# Side-chain replacements in a minibinder against the SCAN box domain of zinc finger protein 18

The site on the SCAN box domain of human zinc finger protein 18 posed a mixed chemical problem: a binder had to cover a hydrophobic helical surface while accommodating the glutamates along its edges. The starting design was an 82-residue minibinder that faced this surface with two helices. All structures were predicted, and every binding outcome was computed from their interfaces rather than measured.

Target sequence: RQLFRQFRYQVMSGPHETLKQLRKLCFQWLQPEVHTKEQILEILMLEQFLTILPGEIQMWVRKQCPGSGEEAVTLVESLKGDP

Starting binder sequence: SGREAREIREGAELLRKNIRINIRVLVELVRRGFFSRRKAIRIGFRAFENLKDLAVAYYPPAEGEARKVVKALRKELLRRLN

Predicted complex (target, then binder):
Amino acid sequence: RQLFRQFRYQVMSGPHETLKQLRKLCFQWLQPEVHTKEQILEILMLEQFLTILPGEIQMWVRKQCPGSGEEAVTLVESLKGDP
Amino acid sequence: SGREAREIREGAELLRKNIRINIRVLVELVRRGFFSRRKAIRIGFRAFENLKDLAVAYYPPAEGEARKVVKALRKELLRRLN
């Protein structure tokens, strides 16, 4: 029973390309003219956190474009993994 | 000074917050079998040092307090993985 797959049917013919564009926009958040120094530090600390994740988990979490470390760890905790 | 003390406190709190996020995910990854206990400790201690280095680069006077944060949270990681 894969409810997640059913909802993916709404993603148009370019779901992969749409996700790439969203990831690109999320990484553009590190614009110095828009962020305070503290916000930049938090973005860098989020990047460090992402690098400790196993490769496939890291790729998946990055695709979700978490806005904070709290969001990122919650995503990992929400992974199925229920045996 | 009061401003300096505030900057040190805020930097330490930000560092503590981010290290705890790393501890949470490392504990989860061990529980799910992605990492051994030993691997999680190795990755964690390295990550805590990298995070400390970021916090110190942001506000160098916070180094003493940042080192105390890392020392304390290394013990917390070991306890959580026990």

Each variant was built on, and compared with, the best design up to that point, termed the template.

## E10I

E10I in the binder was expected to raise affinity for the target. E10, in helix 1, had no persistent partner, whereas I10 rested against target E38. Binder L14 also reached E38, and binder N18 gained a hydrogen bond to target E42. Removing a negative charge beside this acidic patch may have mattered as much as the added packing. The variant became the template.

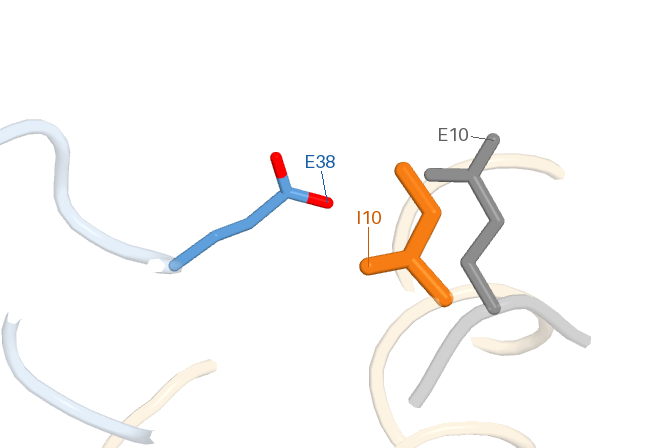
Binder E10I beside target E38, with the old side chain in gray, the new one in orange and the target residue in blue. Each close-up shows one of several predicted models, with close polar atoms joined by dashes; some don't hold up in repeat predictions, and the text doesn't count them.

## K17H/F35L

For K17H/F35L, the model predicted severely impaired binding. In helix 1, K17 had formed a salt bridge with target E42, but the shorter, largely neutral histidine only grazed target E70. In the binder's loop, F35 had lain against target P54, while leucine found no stable partner. Either loss could have contributed, and the template was retained.

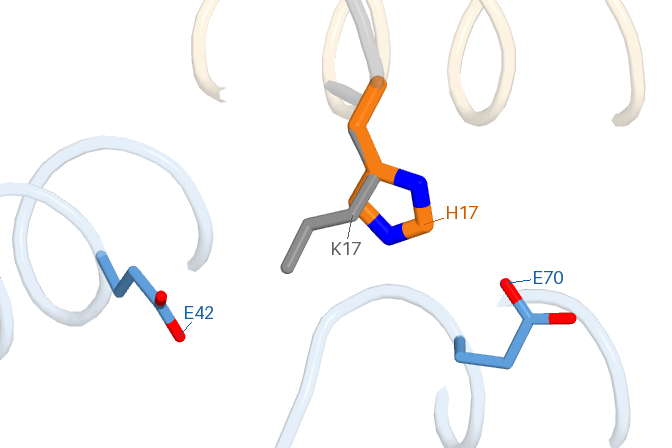
Binder K17H with target E42 and E70.

## E28S/I43T/Y58F

The model suggested that E28S/I43T/Y58F slightly enhanced recognition of the target. E28, in helix 1, had pressed against target E77; serine scarcely reached it and plausibly relieved charge repulsion. In helix 2, T43 preserved the contact with target I52. F58 kept target K37 and L41 but exchanged E38 for I40 and L44, neighbours suited to a ring without a hydroxyl. All three replacements were carried forward, their separate contributions unresolved.

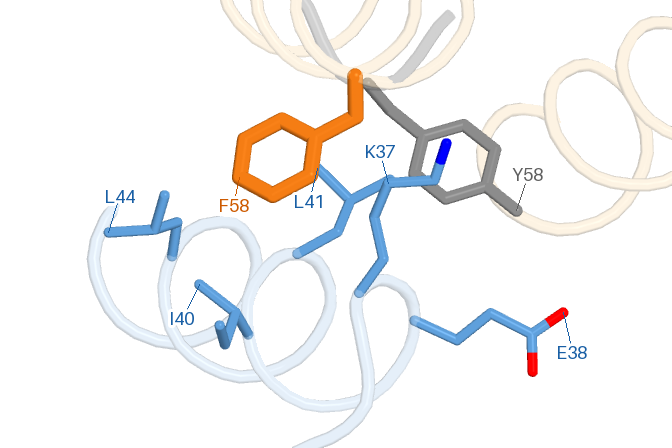
Binder Y58F with target K37, E38, I40, L41 and L44.

## N50W

Given N50W, the model expected diminished binding. Both side chains at this helix 2 position lay against target Q48, so the indole acquired no new partner. Meanwhile, binder N22 and V25 lost contact with target I52. A bulky ring against the polar glutamine may have shifted how the binder sat. The replacement was not kept.

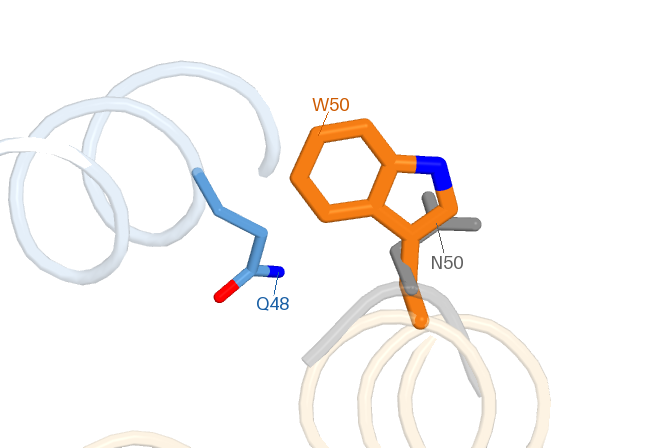
Binder N50W with target Q48.

## N18R/V25M/F58Y

The computed reading of N18R/V25M/F58Y was a probable large loss in affinity. In helix 1, R18 replaced a hydrogen bond to target E42 with salt bridges to E42 and E70, but binder K17 lost its own bridge to E42. M25 stayed in the target's hydrophobic patch around F49 while losing I52, and Y58 in helix 2 kept the contacts of phenylalanine. Competition for E42 or crowding by methionine could have been responsible. The template stood.

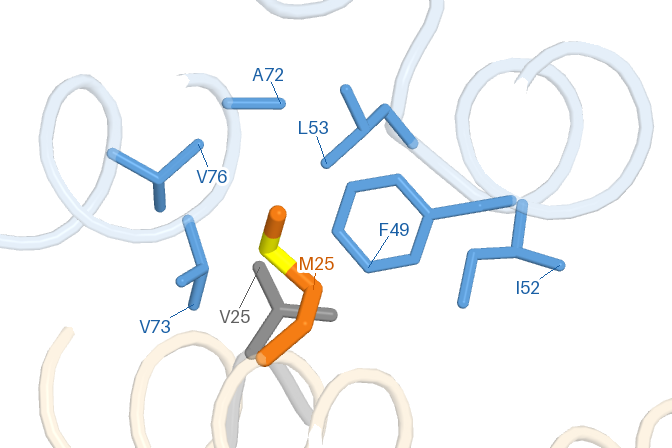
Binder V25M with target F49, I52, L53, A72, V73 and V76.

## L15I/R32S

L15I/R32S was expected to leave affinity essentially intact. In helix 1, either residue at position 15 only brushed target M45. R32 had donated hydrogen bonds to the backbone of target V76 and L79, whereas serine lay against K80. Those bonds were apparently dispensable, or offset by new polar contacts from binder R6 and Y59 to target E38. Neither replacement was adopted.

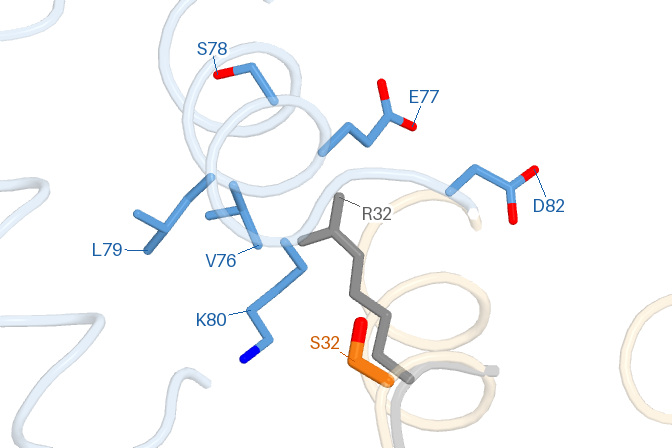
Binder R32S with target V76, E77, S78, L79, K80 and D82.

## R24E/L51V/A55Y

The prediction for R24E/L51V/A55Y was greatly impaired binding. R24, in helix 1, had covered target V73 and paired with E77, while glutamate held no lasting contact. In helix 2, V51 retained target M45 and Q48, and Y55, like alanine, hardly reached L41 and M45. Charge reversal beside an acidic surface was the likeliest cause, although it was not tested alone. The template was unchanged.

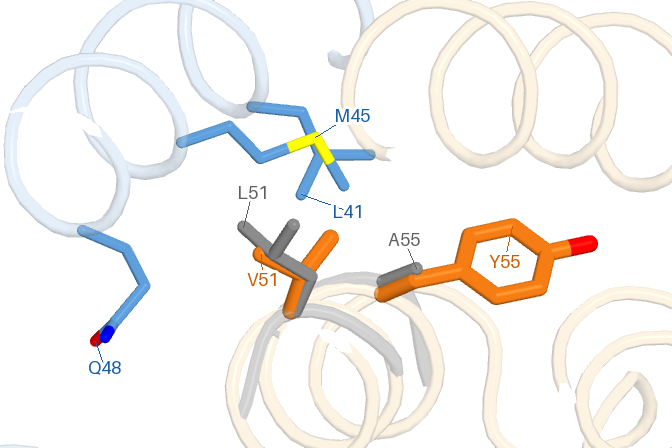
Binder L51V and A55Y with target L41, M45 and Q48, the old binder superimposed on the new pose.

## F58W

The model suggested that F58W had little effect on recognition. In helix 2, tryptophan kept the packing against target K37 and L41 and added E38, but gave up I40, L44 and the backbone hydrogen bond to K37. Binder L14 and L15 gained packing against target L41 and M45, respectively, perhaps in compensation. F58 remained in the template.

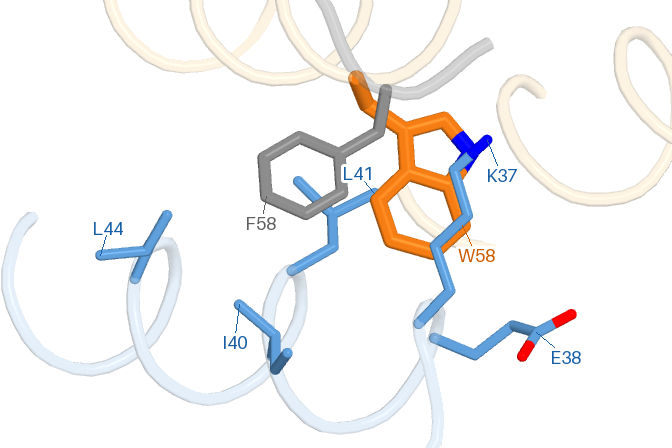
Binder F58W with target K37, E38, I40, L41 and L44.

## L15I/R24K/L26F

Given L15I/R24K/L26F, the model expected sharply diminished binding. All three helix 1 positions kept their target partners: I15 skimmed M45, K24 contacted V73 and paired with E77, and F26 lay against I52. Nearby, binder N22 lost target I52, and binder V25 lost I52 and L53. These contacts did not readily explain so large a decline. The variant was set aside.

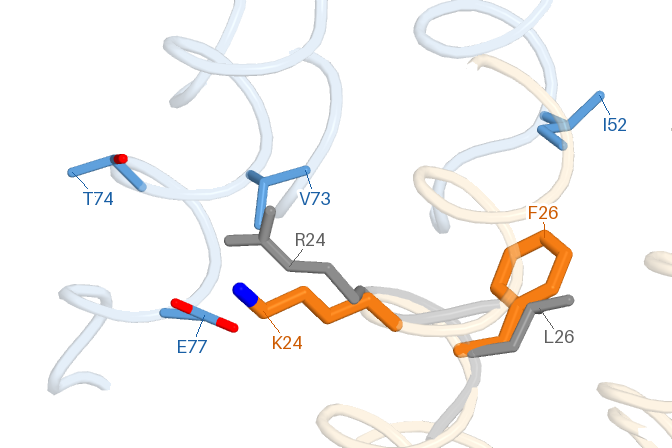
Binder R24K and L26F with target I52, V73, T74 and E77.

## E13R/V25A

E13R/V25A read as a probable slight gain in predicted affinity. In helix 1, E13 had lacked a stable partner, whereas arginine formed a salt bridge with target E38. Alanine at position 25 kept target F49 but relinquished I52, L53, V73 and V76, and binder R24 added packing against target E77. The new charge pair may have outweighed the lost packing, or the smaller residue may have let the helix settle. Both replacements entered the template.

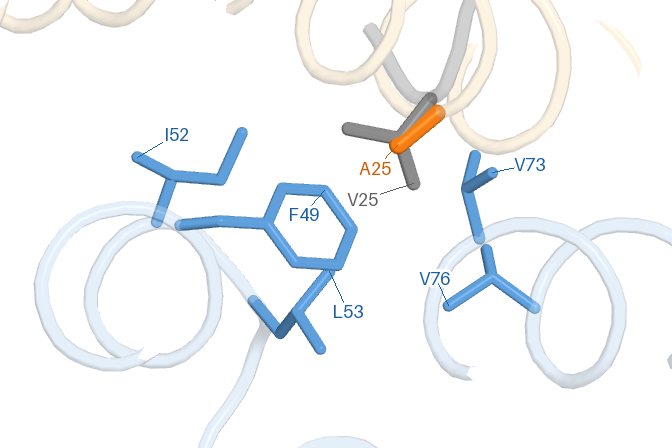
Binder V25A with target F49, I52, L53, V73 and V76.

## N18W/R32K/F35M

For N18W/R32K/F35M, the model returned essentially unaltered binding. In helix 1, W18 preserved the hydrogen bond to target E42 and spread its packing from M45 to E42, L46, F49 and G69. K32 kept the bonds to the backbone of target E77 and L79 and added V76, while M35 in the loop still covered target P54. The broader contact brought no evident benefit, and the template was retained.

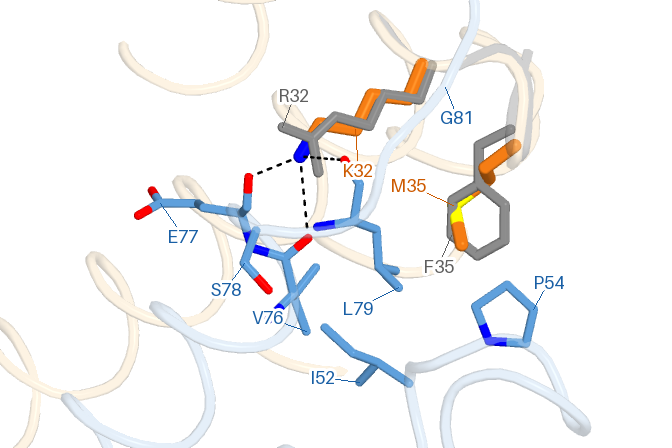
Binder R32K and F35M with target I52, P54, V76, E77, S78, L79 and G81.

## R24F/A25F

The model suggested that R24F/A25F strongly hindered recognition. In helix 1, F24 lay against target V76, E77 and K80 but could not reproduce arginine's salt bridges to E70 and E77. F25 reached beyond target F49 to L53 and V76. Lost charge pairing, crowding by adjacent rings, or both probably outweighed the added hydrophobic contact. Neither replacement was kept.

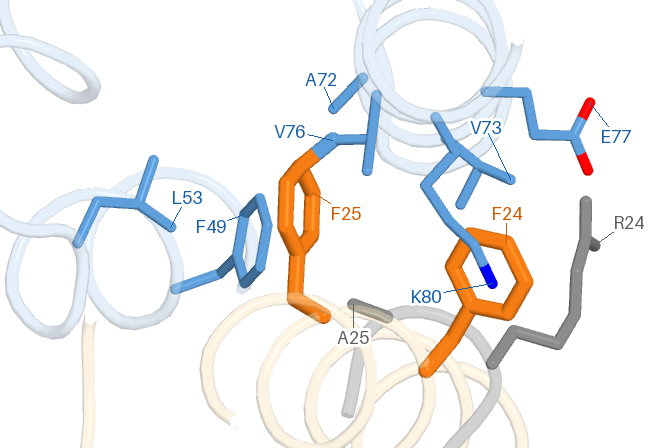
Binder R24F and A25F with target F49, L53, A72, V73, V76, E77 and K80.

## N22V

Given N22V, the model expected binding to be about the same. Valine, like asparagine, rested against target I52 from helix 1, suggesting that this contact did not depend on the amide. N22 stayed in the template.

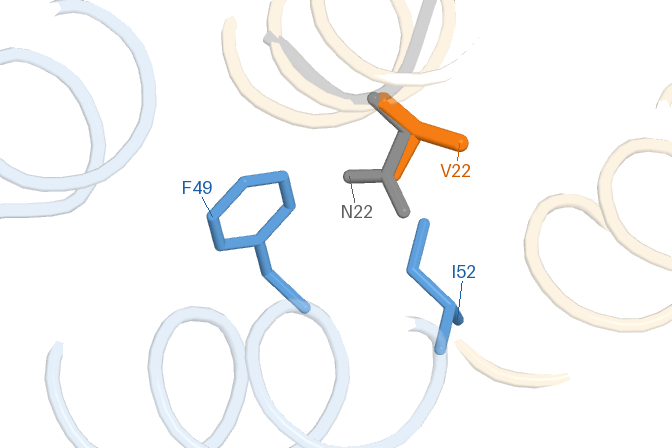
Binder N22V with target F49 and I52.

## L51V

L51V probably made no real difference to modelled affinity. The shorter helix 2 side chain kept target M45 but lost Q48, and binder N18 lost its hydrogen bond to target E42. This tolerance suggested that the decline with R24E/L51V/A55Y arose from the other replacements or from their combination. L51V was not carried forward.

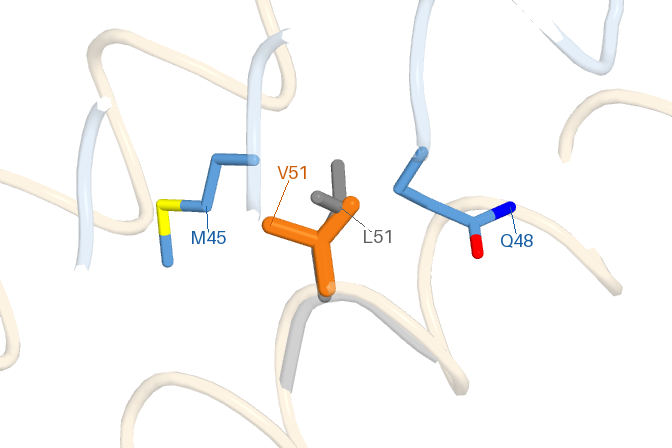
Binder L51V with target M45 and Q48.

## E10I/E13R/V25A/E28S/I43T/Y58F

The best design overall was the template established by E13R/V25A, which carried six replacements. It was predicted to bind far better than the starting design, and its interface was modelled with confidence.

Final binder sequence: SGREAREIRIGARLLRKNIRINIRALVSLVRRGFFSRRKAIRTGFRAFENLKDLAVAFYPPAEGEARKVVKALRKELLRRLN

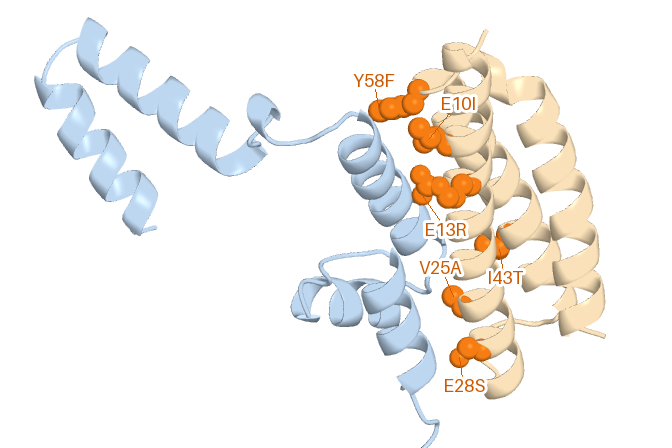
The final complex, with the target in pale blue, the binder in pale orange and the side chains that differ from the start as orange spheres.

## What the predictions favored

Along the target's acidic edges, the predictions favored positive binder residues: R13 opposite E38, K17 opposite E42, and R24 opposite E70 and E77. Every improvement removed a binder glutamate near these edges, although only E10I was tested alone. Conversely, every variant that replaced R24, even with lysine, or lost the K17 salt bridge fared far worse, always with other replacements present.

Across the hydrophobic centre, the favored design placed nonpolar binder residues against the target: I21 and A25 at F49, L26 at I52, L29 and F35 at P54, and L51 and L54 at M45. An aromatic residue at binder position 58 covered target K37 and L41, with phenylalanine and tryptophan performing similarly. Binder positions 22, 32 and 51 tolerated some change.

The predictions argued against acidic residues facing the target's glutamates and against tryptophan at binder position 50. They also favored a small residue at binder position 25, since methionine and phenylalanine there appeared only in much poorer combinations. Overall, matching charges and moderate side-chain size appeared to serve this site better than added contact alone.